The starting design was a 118-residue nanobody set against a largely helical patch of an ADP-ribosyl cyclase/cyclic ADP-ribose hydrolase from grapevine (Vitis), possibly a single domain of that protein. All structures and binding changes described here were computed, and none was checked by measurement.

Target: MASSSTLKASSSTSNCDGYNYHVFLSFRGEDTRQTFTGHLYANLVARGIHTFRDDEELEKGGDIASDLSRAIEESKIFIIIFSKHYADSKWCLNELVKIIDCMTEKKSVVLPVFYHVEPTDVRNQGGSFKDAFLEHAKDADQEKKKKIETWKNALKIAANLSGFHLQNQ

Starting nanobody: QVQLVEYGGGSVQAGGYLRLSCVASGSIGDILRAGWYRQAPGKERELVASIRFSGKTNYADSVKGRFTISRDNAKNTVYLQMNSLKPEDTAVYYCAAIILTGGISEYWGQGTQVTVSS

With each chain numbered sequentially, the site covered the target's V97 to E105 and T150 to L161. In the nanobody's CDR1, D30 and R33 formed salt bridges with target K156 and E105, respectively, while L32 lay against T104 and I157. In CDR2, F53 sat among mostly nonpolar target residues, with R52 and S54 beside the target's D101. CDR3 added I98, L100 and I104, which touched target T104, I157/L161 and M103, respectively.

Each step mutated the best nanobody so far, called the parent.

## Step 1: S54D

S54 in CDR2 hydrogen-bonded to the target's D101 through both its backbone and its side chain. The prediction was that S54D would render the binder far less potent than the parent. The variant could not be placed on the target with confidence. A carboxylate next to D101 would plausibly be repelled, and aspartate also needs more room than serine. The parent was kept.

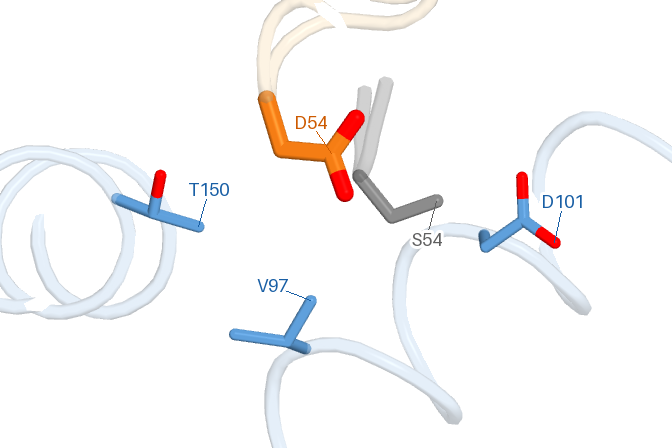
S54D near target V97, D101 and T150, with the old side chain in gray, the new one in orange and target residues in blue. In every panel, a dashed line is a polar contact in that particular model; the description keeps to bonds found in a majority of the models.

## Step 2: S54L and L100N

This step replaced S54, the partner of target D101, along with CDR3's L100, which lay against target I157 and L161. The double mutant's computed affinity came out far behind the parent's, and it was dropped.

The pose shifted. L54 pressed against V97 and D101, keeping only the backbone hydrogen bond, and N100 traded nonpolar packing for a hydrogen bond to the I157 backbone. The binder's R52 gained a salt bridge to D101, but F53 lost V97 and A154. Either crowding at 54 or polarity at 100 could have been responsible.

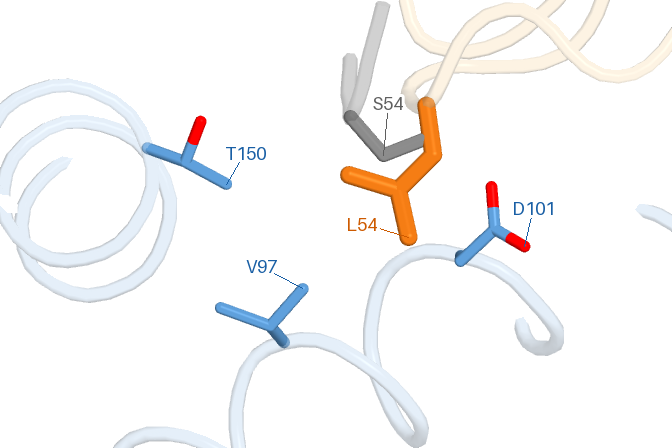
S54L beside target V97, D101 and T150.

## Step 3: R33K and L100I

R33 in CDR1 formed a salt bridge with target E105, and L100 touched target I157 and L161. Together, R33K and L100I yielded a binder predicted to grip the target more firmly, and it became the parent.

K33 preserved the salt bridge and also lay against T104 and E105, whereas the binder's new I100 touched only I157. Lysine's slimmer end may have fitted better here, but the two mutations came together, so neither can take the credit.

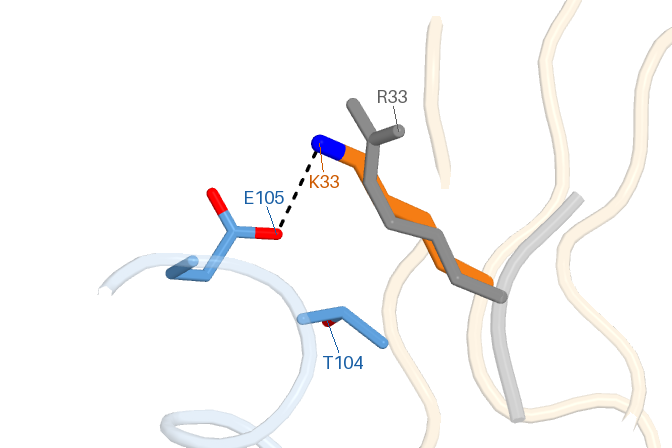
R33K with target T104 and E105.

## Step 4: F53L

F53 in CDR2 nestled among the target's V97, I100, T150, N153, A154 and I157, with a backbone hydrogen bond to D101. The F53L mutant was expected to bind far less avidly than the parent and was discarded.

Leucine kept the hydrogen bond but no longer reached V97, T150 or N153. Elsewhere, the binder's I98 left T104, and R52 lost a salt bridge to E105 that it had in the parent. The hollow between these helical stretches probably needed the breadth of a phenyl ring.

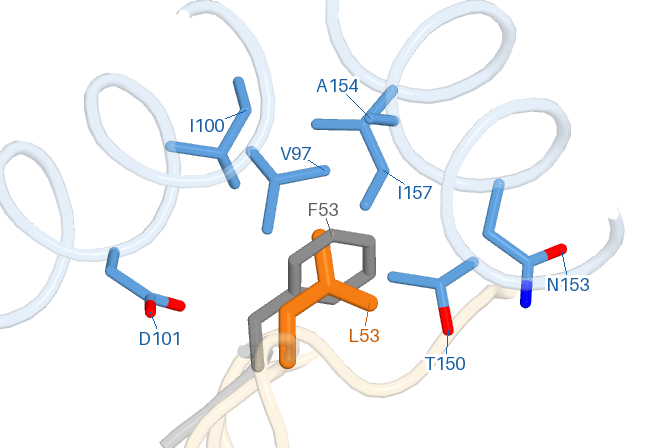
F53L among target V97, I100, D101, T150, N153, A154 and I157.

## Step 5: R52L

R52 in CDR2 lay along the target's D101 and E105 and was salt-bridged to E105. In the predictions, R52L made the binder more potent than the parent, so it was carried forward.

L52 touched the same acidic residues without the salt bridge. With K33 already pairing with E105, a second positive charge may have added little. Leucine could cover the nonpolar stems of those side chains at a lower cost in shed water and lost flexibility.

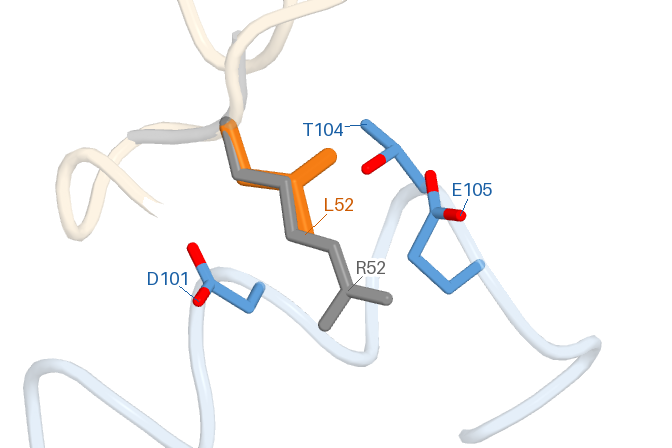
R52L next to target D101, T104 and E105.

## Step 6: D30M

D30 in CDR1 touched target K156 and I157 and formed a salt bridge with K156. The modelled affinity of the D30M variant came out about even with the parent's, and D30 stayed.

Methionine gave up the charge pair but rested against N153, K156 and I157. The extra packing may have offset the loss, or the salt bridge may have been worth little, as is common near solvent.

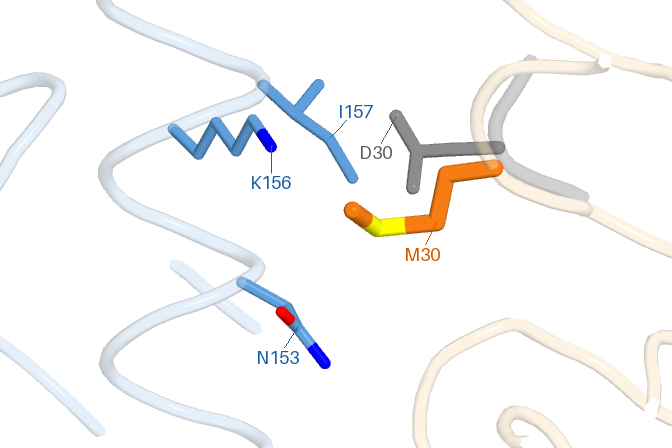
D30M with target N153, K156 and I157, the old binder superimposed on the new pose.

## Step 7: L52Q and F53W

L52 covered target D101 and E105, while its neighbor F53 filled the hollow. Changing both gave a binder computed to hold the target far less firmly than the parent, so neither mutation was kept.

Q52 hydrogen-bonded to E105. W53 retained phenylalanine's packing partners, added T104 and hydrogen-bonded to D101, and the binder gained contacts with M103 and N160. However, the backbone bond from position 53 to D101 disappeared, as did both of S54's bonds to that residue. The larger ring may have displaced the loop, though glutamine's share of the damage is unknown.

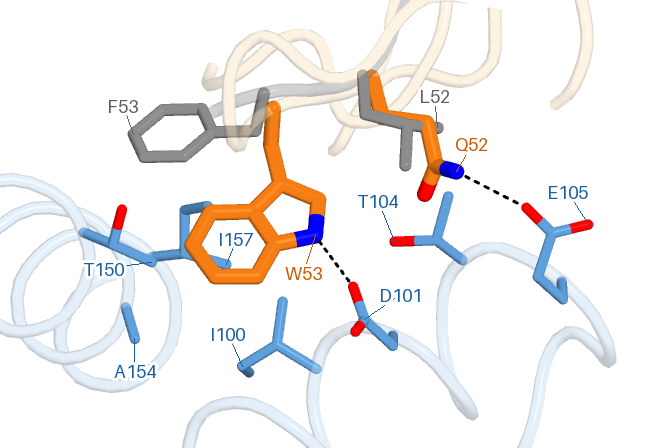
F53W and L52Q with target I100, D101, T104, E105, T150, A154 and I157, the old binder overlaid on the new pose.

## Step 8: L52H and I100L

L52, against target D101 and E105, became histidine, and the binder's I100, against target I157, went back to leucine. This mutant was predicted to bind less avidly than the parent, which remained in place.

H52 added hydrogen bonds to T104 and E105, and L100 reached N160 and L161 as well as I157. Meanwhile, F53 lost its backbone bond to D101 and its contact with T150. The gains may not have paid for disturbing F53, but which mutation disturbed it was unresolved.

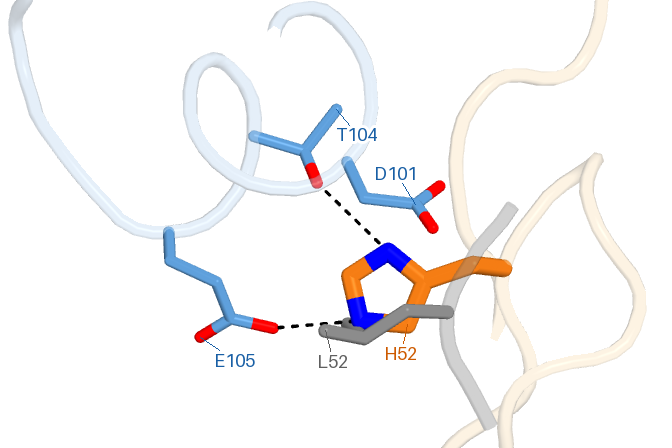
L52H beside target D101, T104 and E105.

## Step 9: D30S and L52I

D30 paired with target K156 and touched I157, and L52 rested on target D101 and E105. By the calculations, D30S with L52I left the binder much less potent than the parent, and both were dropped.

S30 touched only I157, while I52 had the same partners as leucine, so the contacts hardly explain so large a fall. Serine lost the salt bridge without supplying methionine's packing, and isoleucine's branch near the backbone may have fitted poorly. Either could have mattered.

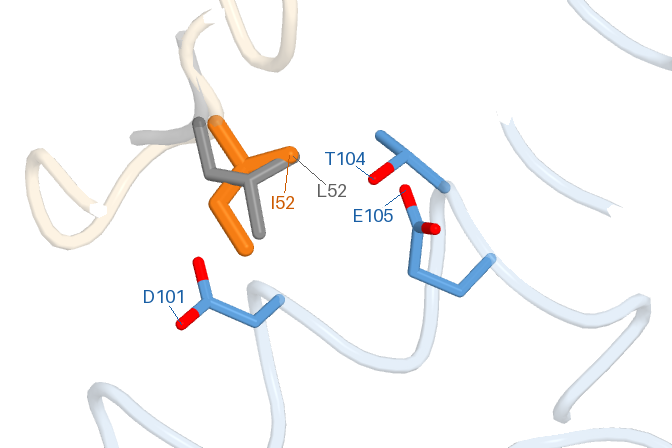
L52I with target D101, T104 and E105, the old binder superimposed on the new pose.

## Step 10: L52S

Here L52, the cover over target D101 and E105, was mutated alone. The predicted affinity of L52S fell far behind that of the parent, which was retained.

Serine hydrogen-bonded to D101 but no longer packed against either acid. The pose moved, and the binder's I104 met M103. This suggests that side-chain bulk at 52 helped seat the nanobody and that a hydrogen bond was a poor replacement.

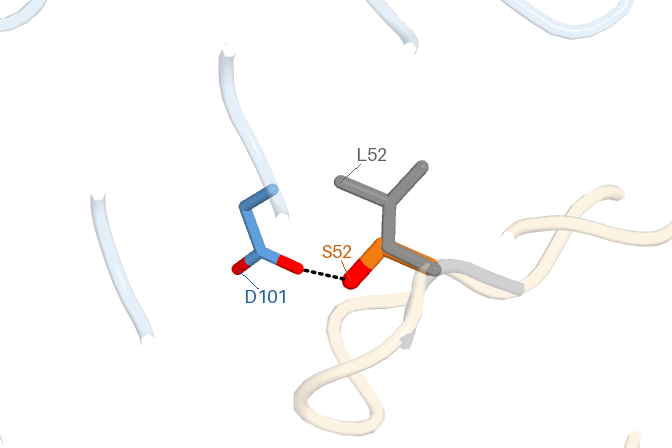
L52S and target D101, with the old binder overlaid on the new pose.

## Step 11: I100V

The binder's I100 in CDR3 leaned on target I157. Shortening it to valine produced a binder expected to grip less firmly than the parent, so isoleucine stayed.

V100 still touched I157. The binder's D30 picked up N153, and K33 lost its packing against E105. The contacts gave no clear cause, although a side chain one carbon smaller would probably cover I157 less fully.

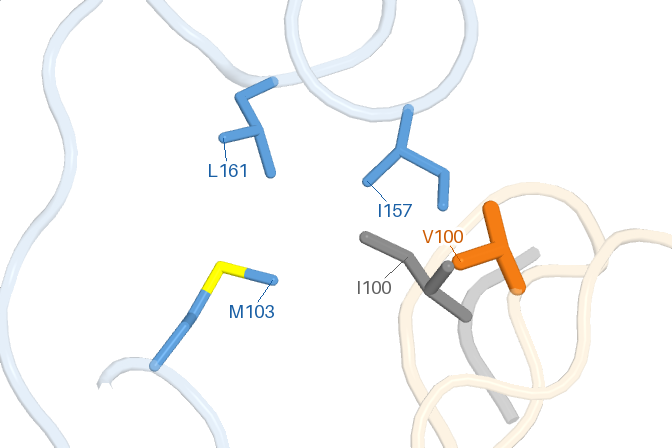
I100V near target M103, I157 and L161.

## Step 12: D30Y and L32Y

Both positions were in CDR1, where D30 touched target K156 and I157, and L32 spanned target T104 and I157. The double tyrosine mutant was modelled as binding far less avidly than the parent and was set aside.

Y30 hydrogen-bonded to N153 and touched I157, but left K156. Y32 lay against the target's I100, M103 and T104, away from I157. The binder's K33 and I100 also lost their packing. The rings together may have been too bulky for their neighbors to stay seated.

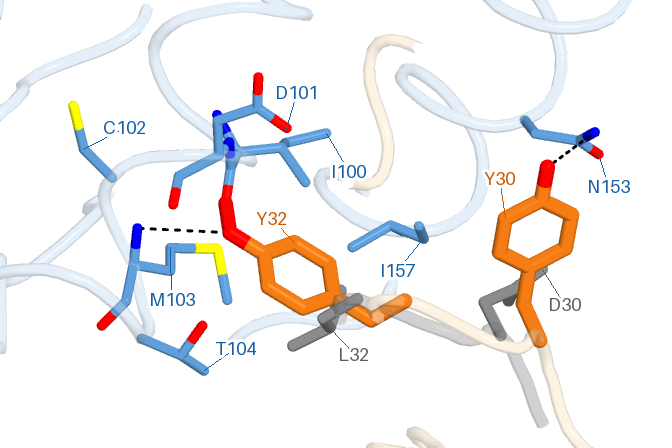
L32Y and D30Y with target I100, D101, C102, M103, T104, N153 and I157.

## Step 13: L32N

This time L32, between target T104 and I157, was changed alone. The calculations suggested that L32N would make the binder less potent than the parent, and it was not kept.

Asparagine touched and hydrogen-bonded to T104 but lost I157. CDR3 gained contacts with target M103 and K107, while F53 lost T150 and its backbone bond to D101. Like tyrosine before it, asparagine failed to link the two helical stretches, which was probably leucine's contribution.

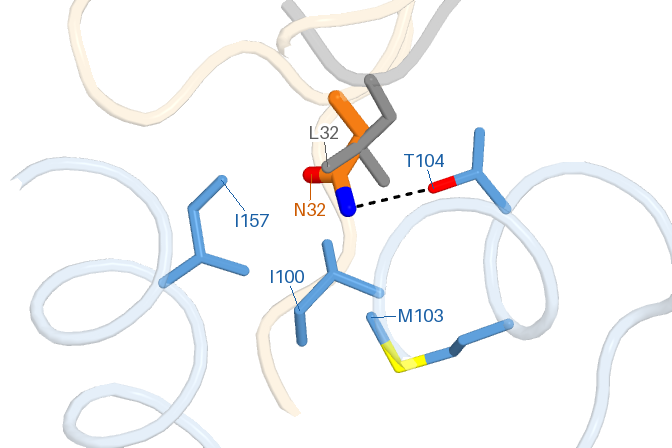
L32N among target I100, M103, T104 and I157.

## Step 14: G29I

G29 in CDR1 had no lasting contact with the target. The computed affinity of G29I came out ahead of the parent's, and this variant became the new parent.

I29 settled against target K156 and N160, while the neighboring D30 lost its salt bridge to K156. Isoleucine likely buried previously unused surface, including lysine's hydrocarbon stem, and may also have stiffened the loop. As in step 6, that salt bridge appeared replaceable by packing.

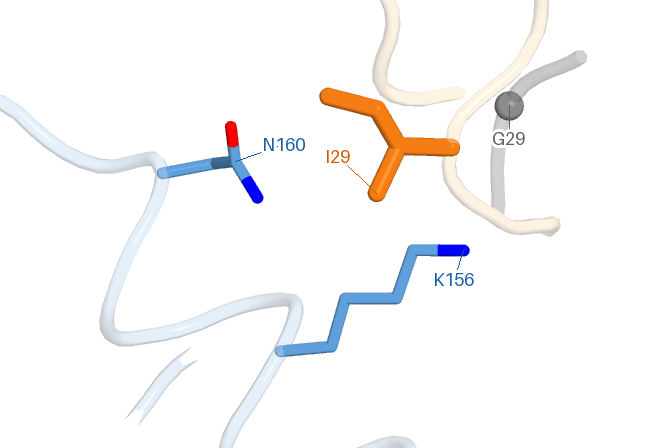
G29I with target K156 and N160.

## Step 15: S54G

S54 still held target D101 through its backbone and hydroxyl group. S54G yielded a binder predicted to grip about as firmly as the parent, which was left unchanged.

Glycine preserved the backbone hydrogen bond, although K33 lost its packing against E105. The hydroxyl therefore seemed dispensable. Given the results with aspartate and leucine, small size was probably the main requirement.

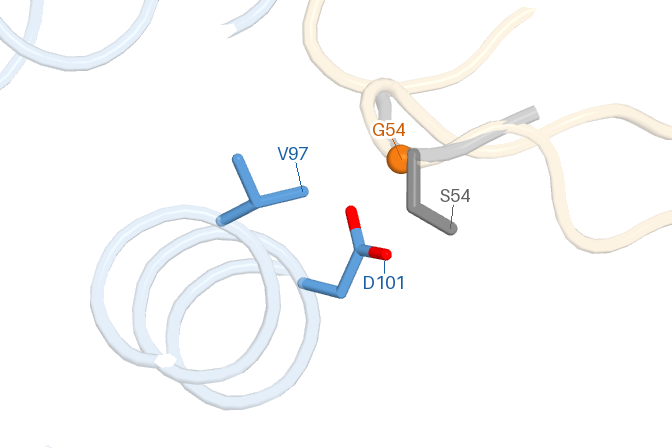
S54G beside target V97 and D101.

## Step 16: S54R

The same serine, hydrogen-bonded to target D101, was changed to arginine. The mutant was expected to bind much less avidly than the parent and was discarded.

No reliable pose emerged. A positive charge might seem a natural partner for D101, yet both charges fared badly at 54. Lack of space is the simplest explanation covering all the variants tried there.

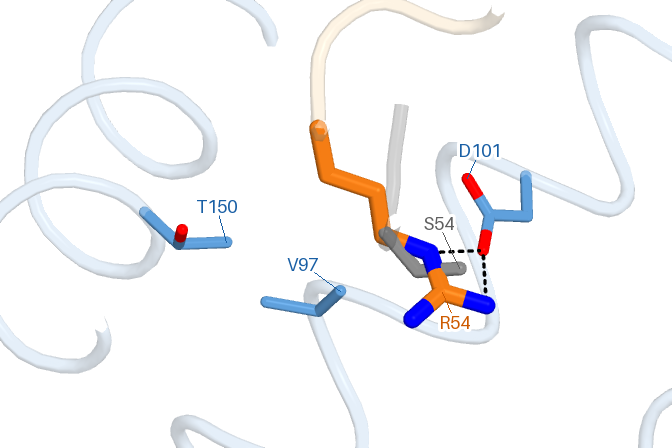
S54R near target V97, D101 and T150.

## Step 17: I100V

The binder's I100, resting on target I157, was again changed to valine, now with I29 present. The prediction was that this would render the binder less potent than the parent, so isoleucine was retained.

V100 only grazed I157. That agreed with step 11 and supported the inference that valine was too short for this contact.

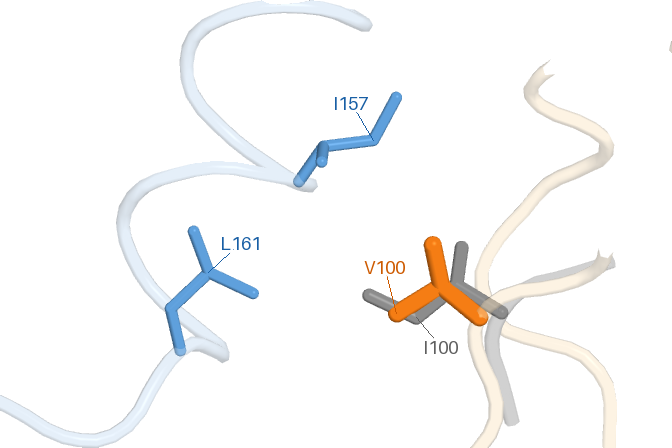
I100V with target I157 and L161.

## What the predictions favor

The best design came from step 14 and carried G29I, R33K, R52L and L100I. It was predicted to bind far better than the starting nanobody, with a confidently modelled interface.

Final nanobody: QVQLVEYGGGSVQAGGYLRLSCVASGSIIDILKAGWYRQAPGKERELVASILFSGKTNYADSVKGRFTISRDNAKNTVYLQMNSLKPEDTAVYYCAAIIITGGISEYWGQGTQVTVSS

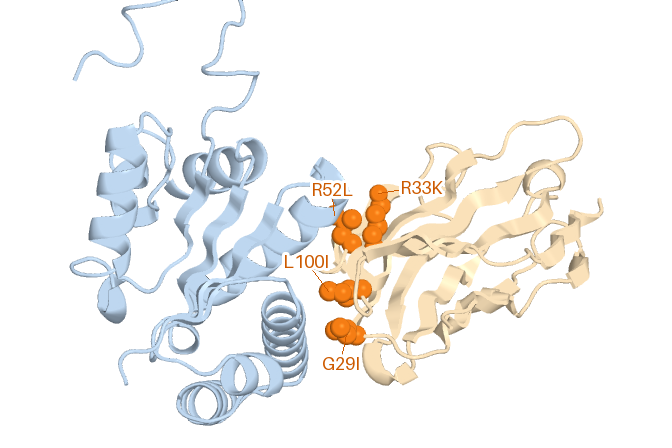
The final complex, with the target in pale blue, the binder in pale orange and side chains that differ from the start as orange spheres.

The predictions favored close nonpolar packing centered on the binder's F53, with its ring in the hollow between the target's helical stretches and its backbone bonded to D101. Leucine was a poor substitute, and tryptophan, tried only with another mutation, also fared badly. Position 54 did best as serine or glycine, keeping its own backbone bond to D101.

Around that core, the models favored leucine at binder position 32 to span T104 and I157, leucine at 52 over D101 and E105, and isoleucine at 29 against K156 and N160. Isoleucine at 100 beat valine against I157, with I98 also touching T104. Lysine at 33 supplied the remaining salt bridge, to E105, though its benefit was never separated from that of L100I. Position 30 accepted aspartate or methionine.

The predictions argued against bulk or charge at 54, smaller side chains at 52, 53 or 100, and trading the packing at 32 or 52 for a hydrogen bond.